The target is a DUF4304 domain-containing protein from Bacteroides.

Target sequence: MKELRKKVMLLLGERLLEFGFKKKVLNTFVRQLDDNRIQNIGFTIANCGQKYSFYLNPVIGVAYKNVNRLSAQLNNALPFKYPEYVYATISTPLGYLMPENTFKEWKFSNQENVEKEVNSMADAIIEYGLPYLNEFSDEDNLVYGLECDKFHIGEVKYDLLPIFYYLRGNNERALQCIENAIKMLGQVHSQEDYEILERLAADNGELYALDNKSLNAYMIFVENFKRMIEMKSCKGEVLQ

Starting minibinder sequence: SLKEEVKKAIKENKSELMSFFQGKAPFTDKTFLSDVSLEAKEMIVKIANENAEEIYELLEESNDKEELVELLIKLLEKE

Structure prediction before any mutation:
């Protein structure tokens, strides 16, 4: 198993090196575009209880270091020191970039032609993954994609859009995105949920409240963001 | 004690910790270990930062959540 995995990553690395990708820790292939932008090709790995084989699902991602750092800061993230190229600003499994538009994985086994299967996976990464990486390494394309909800990243988009607008100097648009996110997150419970709580309160003579963990967590980001803007406004006329 | 709280958190959150250390869960995941105290989370991160190379080596070769748990508990006992 371990030797087969090393062989697969070595062979894949030979195919991706032509495009400037180098293998880093955690089985991630990285191409650094500049001081801020990184393209990564990572994998989910499964063996499905099999002793002599495993499956790889490539995950294609772009990282904007400044965005990721600020997002972490504004969310009071714990100070984890793993390399920044491990984490993507946006990413997607490769299969959703292919014509099939579904989950796709490649199986590797010592009893099969490993090189053929690696080449099949590499061909798919090159044909379908690289165009995605190149498209969203353009910040305008990425911001447009976030506005159109192209990436299916759930609530993470509510952190990213305000940060992109802030970094562009557009605090008005950033705050508008935050107001919209608060509205959307405040709608997490259905009318039926509230009706059930009202009935329980009436039946038991107690007051019940729905917990909104997503909105509560987002308010940490909101408060930190507003504080950052306020401090920069007071000092920004001098420090910019 | 804090060590016993941290040990319990590690054992109870294997899948979340695996995803976190593999870089599949962003640092900004606001539900990350939501039932664990901040003090216990800080200890886990401290241990991970101090022993990152050993954790990298495990994760390069293994997807076994129990191996990650055993390593984290071993590292915790050194604190």
């Amino acid at each position: 198993m371990k030797e087969l995995r090393k062989k697969v990553m070595l062979l894949l690395g030979e195919r991706l090196l032509e495009f400037g990708f180098k293998k880093k820790v955690l089985n991630t292939f990285v191409r650094q575009l500049d001081d801020n932008r990184i393209q990564n090709i990572g994998f989910t790995i499964a063996n499905c209880g099999q002793k002599y084989s495993f499956y790889l699902n490539p995950v294609i991602g772009v990282a904007y270091k400044n965005v990721n750092r600020l997002s972490a800061q504004l969310n009071n993230a714990l100070p984890f020191k793993y390399p920044e190229y491990v984490y993507a600003t946006i990413s997607t499994p490769l299969g959703y970039l292919m014509p099939e538009n579904t989950f796709k994985e490649w199986k590797f086994s010592n009893q099969e032609n490993v090189e053929k299967e690696v080449n099949s996976m590499a061909d798919a990464i090159i044909e379908y993954g690289l165009p995605y990486l190149n498209e969203f390494s353009d910040e305008d394309n990425l911001v447009y994609g976030l506005e159109c909800d192209k990436f299916h990243i759930g609530e993470v988009k509510y952190d990213l859009l305000p940060i992109f607008y802030y970094l562009r100097g557009n605090n008005e648009r950033a705050l508008q995105c935050i107001e919209n996110a608060i509205k959307m997150l405040g709608q997490v419970h259905s009318q039926e949920d509230y009706e059930i709580l009202e009935r329980l309160a009436a039946d038991n003579g107690e007051l019940y409240a729905l917990d909104n963990k997503s909105l509560n967590a987002y308010m940490i980001f909101v408060e930190n963001f507003k504080r950052m803007i306020e401090m920069k406004s007071c000092k920004g006329e001098v420090l910019q | 004690s804090l060590k016993e709280e941290v040990k319990k958190a590690i054992k109870e959150n294997k899948s979340e910790l695996m995803s976190f250390f593999q870089g599949k869960a962003p640092f900004t995941d606001k539900t990350f270990l939501s039932d664990v105290s901040l003090e216990a989370k800080e200890m886990i991160v401290k241990i991970a930062n101090e022993n990152a190379e050993e954790i990298y080596e495990l994760l390069e070769e293994s997807n076994d959540k129990e191996e990650l748990v055993e390593l984290l508990i071993k590292l915790l006992e050194k604190e």

Every structure and every effect on binding described here is computed rather than measured.

The first mutant carries D35E, at a binder loop aspartate that makes no lasting contact with the target. It is predicted to bind about as tightly as the starting design, which remains the reference. Glu35 finds no steady partner either, so lengthening this acid probably matters little.

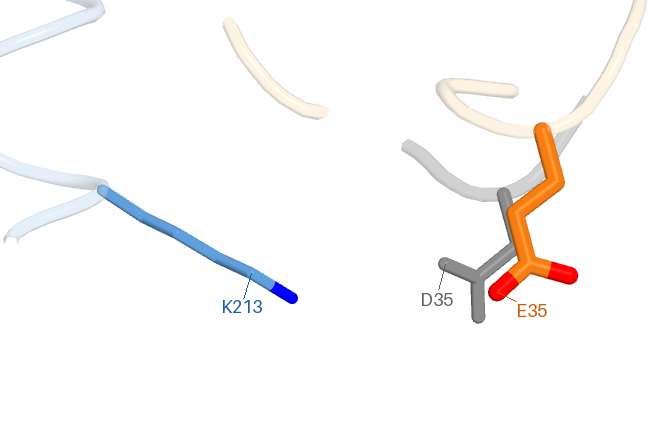
D35E and target Lys213, with the old side chain in gray, the new one in orange and target residues in blue. Dashes in these pictures mark polar contacts in a single prediction; the text goes by what most predictions agree on, which may be fewer bonds.

In the binder's second helix, A48Y replaces an alanine that rests against target Phe80. The mutant is predicted to bind more tightly and becomes the reference. Tyr48 reaches both Phe80 and Tyr82 in a target loop. Its ring probably covers these aromatic residues better than a methyl group can, outweighing contacts lost elsewhere.

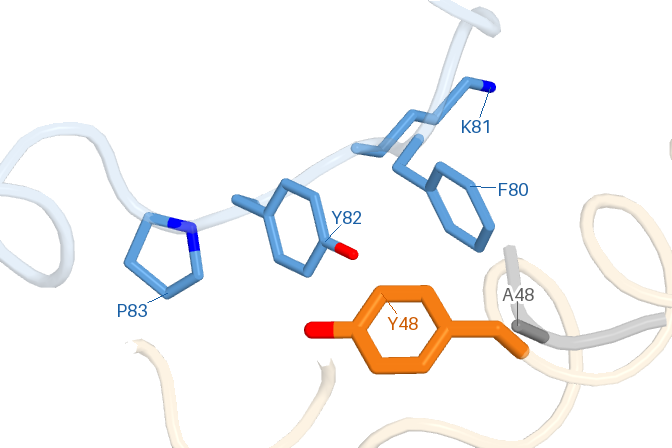
A48Y beside target Phe80, Lys81, Tyr82 and Pro83.

A25K changes a binder loop residue that grazes target Tyr87, while Y48A removes the ring lying against target Phe80 and Tyr82. This double mutant is predicted to bind more weakly and is set aside. Lys25 has no stable contact, and Ala48 retains only Phe80. The preceding result suggests that losing the tyrosine contributes, but the lysine's effect cannot be separated.

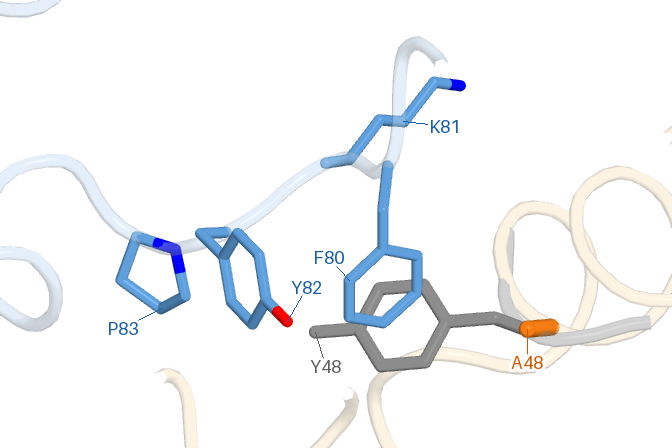
Y48A with the target loop from Phe80 to Pro83.

Binder Glu60, in the second helix, lies against target Val25, Leu26 and Asn27. It hydrogen-bonds to the Leu26 backbone and, through its own backbone, to Asn27. With E60Y, the design is predicted to bind far more weakly, so glutamate stays. Tyr60 merely rests on Asn27, suggesting that a bulky ring cannot reproduce the glutamate's hydrogen-bonded fit.

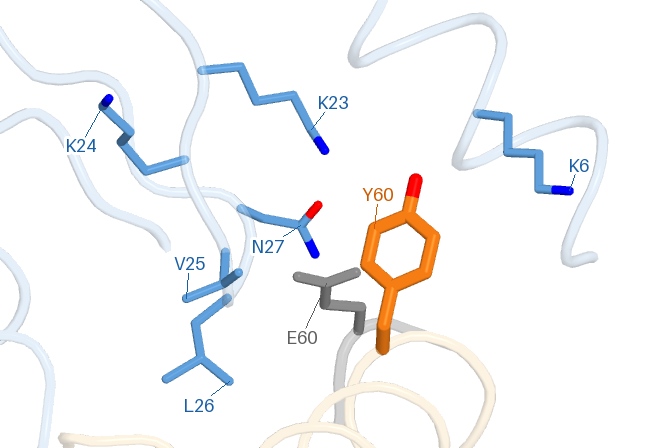
E60Y with target Lys6 and Lys23 through Asn27.

E60L puts an aliphatic side chain in place of the same glutamate beside target Leu26. The mutant is predicted to bind much more weakly and is dropped. No reliable bound arrangement emerges, so its contacts cannot be read, although leucine's inability to accept a side-chain hydrogen bond is a plausible cause.

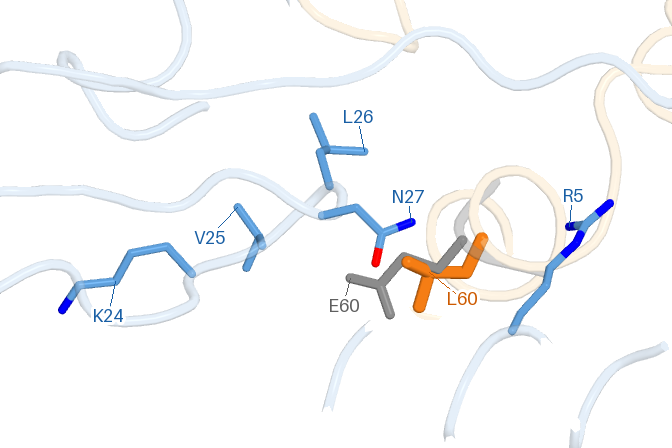
E60L with target Arg5 and Lys24 through Asn27.

K30R alters a binder loop lysine that forms a salt bridge with target Asp159 and touches Asn75 and Ala217. Predicted binding is essentially unchanged, and the reference keeps lysine. Arg30 preserves the bridge, hydrogen-bonds to Asn75 and lies against target Ala217 and Tyr218. Either positive side chain appears to serve.

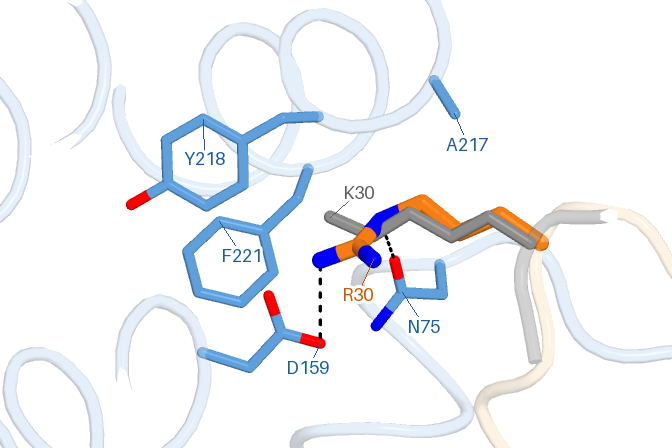
K30R among target Asn75, Asp159, Ala217 and Tyr218.

In the same binder loop, Phe27 contacts target Asn68, Ala72 and Tyr87. The F27R mutant is predicted to bind more tightly, making it the new reference. Arg27 keeps only the contact with Ala72, so the contacts do not explain the gain.

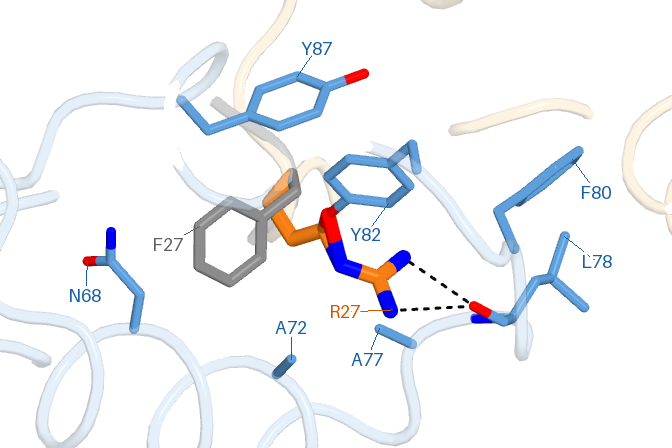
F27R with target Asn68, Ala72, Tyr82 and Tyr87.

The next mutant combines F20V, at a first-helix residue touching target Phe80, with E60K, at the glutamate bonded to the backbone of target Leu26. It is predicted to bind far more weakly, and neither mutation is kept. Val20 meets target Tyr82, Lys60 only brushes target Lys23 and Asn27, and binder Glu61 loses its salt bridge to target Lys2. Reversing a charge beside a lysine-rich stretch is probably costly, though F20V may share the blame.

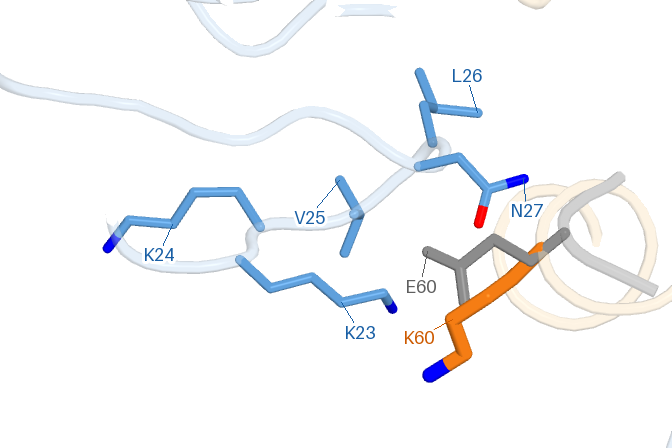
E60K beside target Lys23, Lys24, Val25, Leu26 and Asn27.

F20M and T28Q together replace binder Phe20, against target Phe80, and the loop residue Thr28, against target Ser71 and Asn75. The resulting design is predicted to bind more tightly, and both mutations enter the reference. Met20 lies against target Tyr87 and hydrogen-bonds to it through the binder backbone, while Gln28 touches Asn75. Flexible methionine may settle better here, but neither mutation can be credited alone.

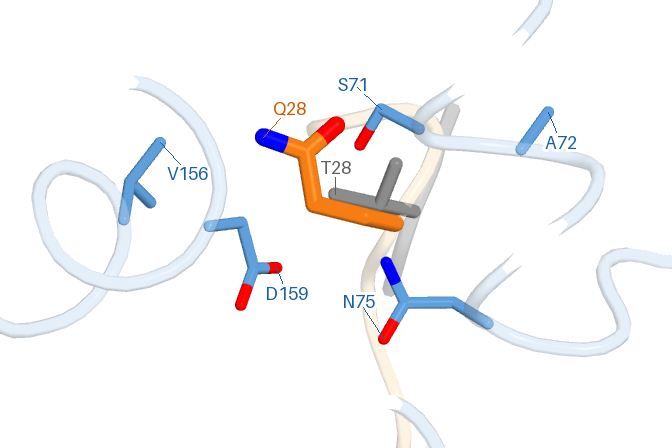
T28Q with target Ser71, Ala72 and Asn75.

In this reference, binder loop residue Lys24 touches target Thr44, and Arg27 now lies against target Tyr82 and Tyr87. Combining K24Y with R27F leaves predicted binding about the same, so neither is adopted. Tyr24 still meets Thr44, and Phe27 returns to target Asn68, Ala72 and Tyr87. Tyr24 might offset the loss of arginine, or arginine might matter less in this background.

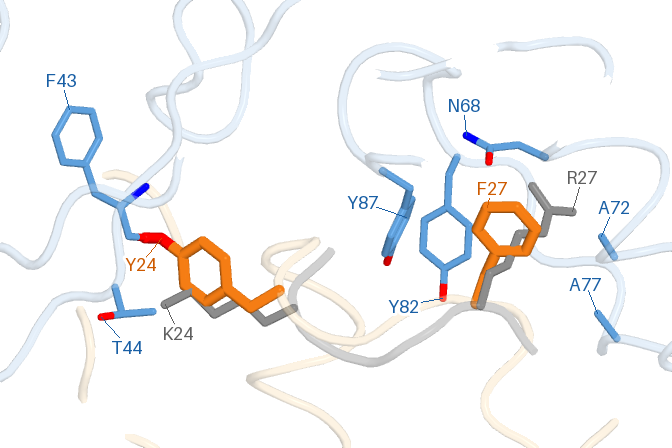
R27F and K24Y with target Thr44, Asn68, Ala72 and Tyr87.

P26Y and N63D alter two binder loop residues: Pro26, which has no steady partner, and Asn63, which hydrogen-bonds to the backbone of target Ile45. The mutant is predicted to bind with similar strength, and the reference stands. Tyr26 touches target Ala88 and Thr89 and forms hydrogen bonds with Tyr87 and Ser91, while Asp63 bonds to the backbone of target Asn47. Binder Met20, Arg27 and Gln28 lose contacts, which may cancel these gains.

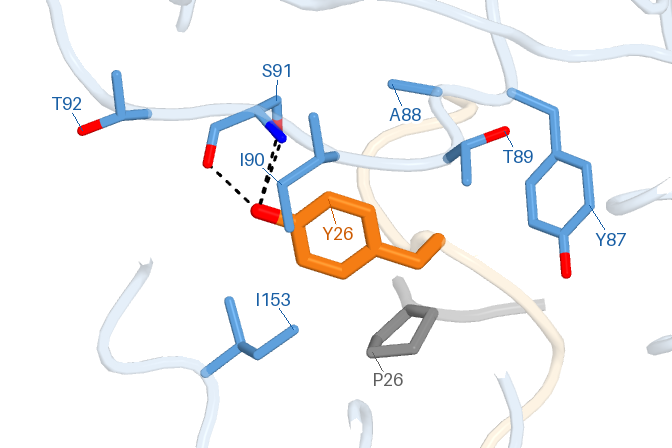
P26Y alongside target Tyr87 through Thr92.

E60R returns to the binder glutamate that sits against target Val25 and Leu26 and forms hydrogen bonds with Leu26 and Asn27. Predicted to bind far more weakly, this mutant is discarded. Arg60 only skims Asn27, and the binder shifts on the target, losing contacts elsewhere. Aromatic, aliphatic and positive replacements all fare poorly, which points to a need for the carboxylate's hydrogen bonding, beyond simply avoiding positive charge.

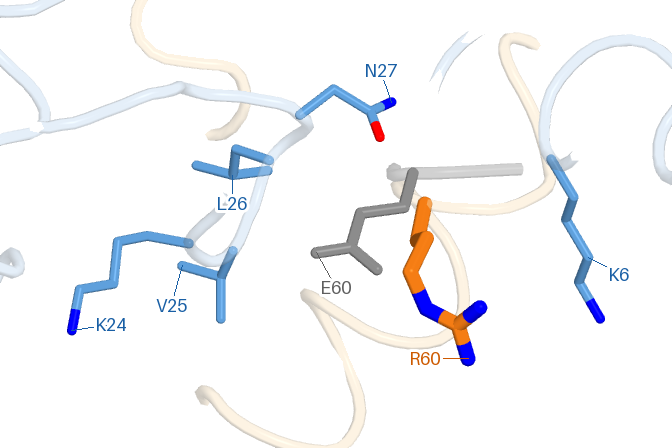
E60R with target Lys6 and Lys24 through Asn27.

A25I and K30L place larger nonpolar groups in the binder loop, where Ala25 grazes target Tyr87 and Lys30 engages target Asn75, Asp159 and Ala217. With both, the design is predicted to bind much more weakly, and the reference is retained. Ile25 remains marginal, whereas Leu30 lies against target Leu78 and Phe80, without the lysine's salt bridge or hydrogen bond. That loss is a likely cause, consistent with the tolerance of arginine, although K30L is not tested alone.

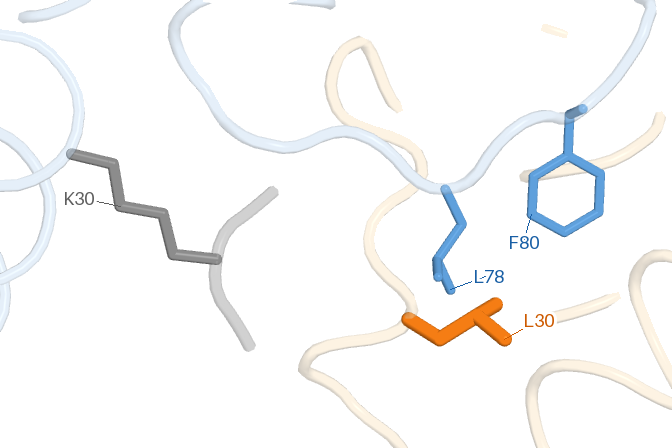
K30L with target Leu78 and Phe80, the old binder superimposed on the new pose.

V45I enlarges a second-helix valine of the binder that nestles against target Leu78, Pro79 and Phe80. The mutant is predicted to bind far more weakly, so valine stays. Ile45 touches the same residues, but binder Met20 loses target Tyr87 and binder Lys24 loses target Thr44. The site may be so snug that an extra methyl group disturbs distant parts of the interface.

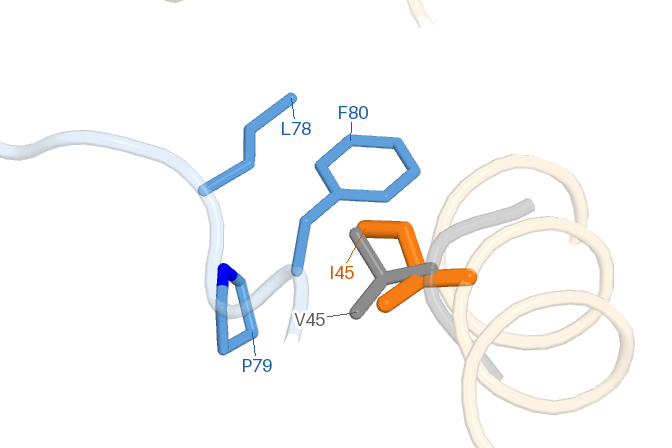
V45I against target Leu78, Pro79 and Phe80.

Binder Glu61, in the second helix, rests against target Lys2 and forms a salt bridge with it. Shortened by E61D, the design is predicted to bind more weakly and is not carried forward. Asp61 still touches Lys2 but loses the bridge, probably because its carboxylate falls short.

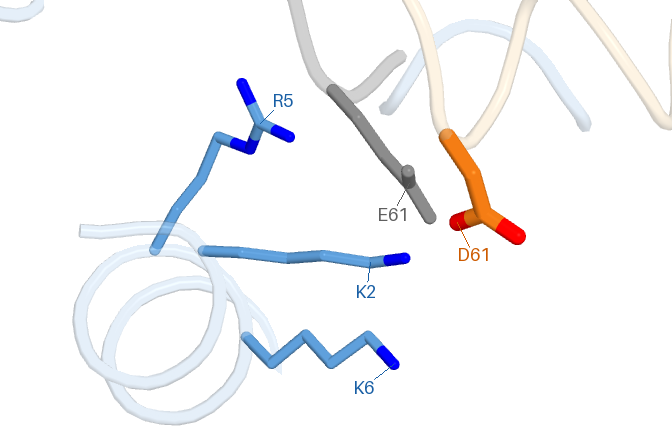
E61D with target Lys2, Arg5 and Lys6.

N49T replaces a second-helix asparagine that hydrogen-bonds to the backbone of target Pro79 and Lys81 and contacts Phe80 and Lys81. This mutant is predicted to bind much more weakly, and the binder keeps Asn49. Its placement on the target is too uncertain to assign contacts. An amide can both donate and accept backbone hydrogen bonds, in a geometry that the shorter, branched threonine probably cannot match.

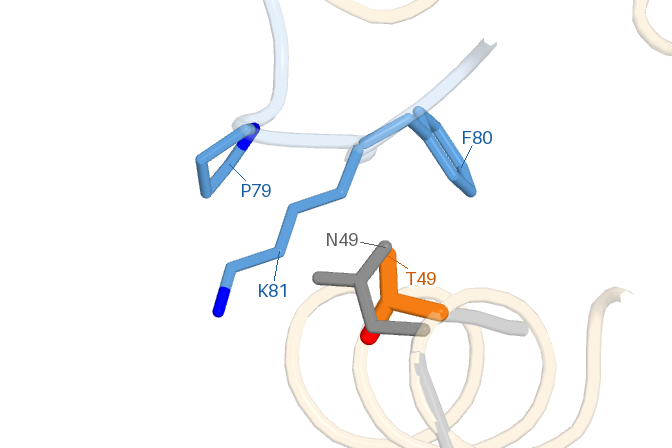
N49T with target Pro79, Phe80 and Lys81, the mutant superimposed on the earlier design's pose.

Y56I changes a binder tyrosine in the second helix that touches target Val25, Leu26 and Pro83. Predicted binding hardly moves, and tyrosine is retained. Ile56 touches the same residues, suggesting that nonpolar bulk matters more here than the ring or its hydroxyl.

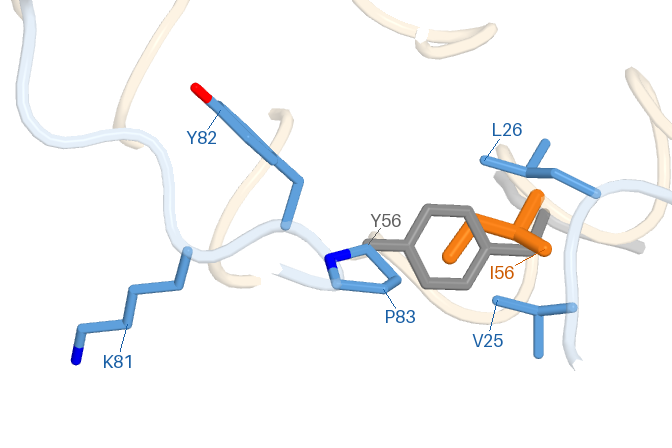
Y56I with target Val25, Leu26 and Pro83.

The best design overall carries F20M, F27R, T28Q and A48Y. It is predicted to bind far more tightly than the starting design, with a confidently modelled interface.

Final sequence: SLKEEVKKAIKENKSELMSMFQGKAPRQDKTFLSDVSLEAKEMIVKIYNENAEEIYELLEESNDKEELVELLIKLLEKE

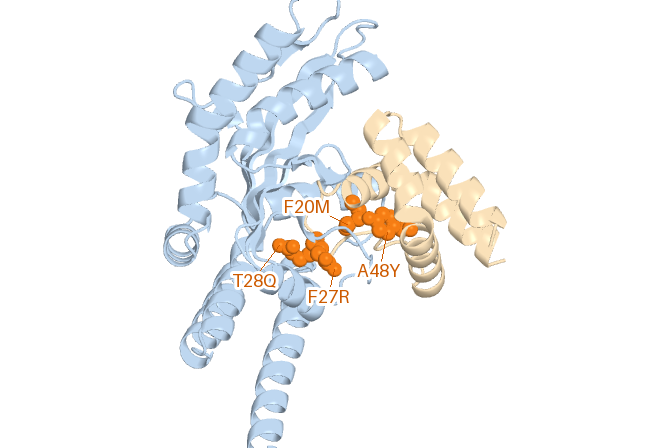
The final complex, with the target in pale blue, the binder in pale orange and side chains that differ from the start as orange spheres.

The predictions favor a binder that fits closely around the target loop from Leu78 to Pro83. On the binder, this means a compact valine at 45, an aromatic ring at 48 and an asparagine at 49 to bond with the target backbone, while Phe21, Phe32 and Ile44 also surround target Phe80. Position 56 accepts either tyrosine or isoleucine.

Around this patch, they favor specific polar partners: binder Glu60 for the backbone of target Leu26, the full reach of Glu61 for target Lys2, and lysine or arginine at 30 for target Asp159. Binder Met20 and Gln28 are favored as a pair, while the benefit of Arg27 may depend on its neighbors.

The changes to avoid, by these predictions, are extra bulk at binder position 45, threonine at 49, a shorter acid at 61, hydrophobic or positive residues at 60 and, probably, loss of the charge at 30. Added contacts do not by themselves promise tighter predicted binding, particularly when existing ones are lost in exchange.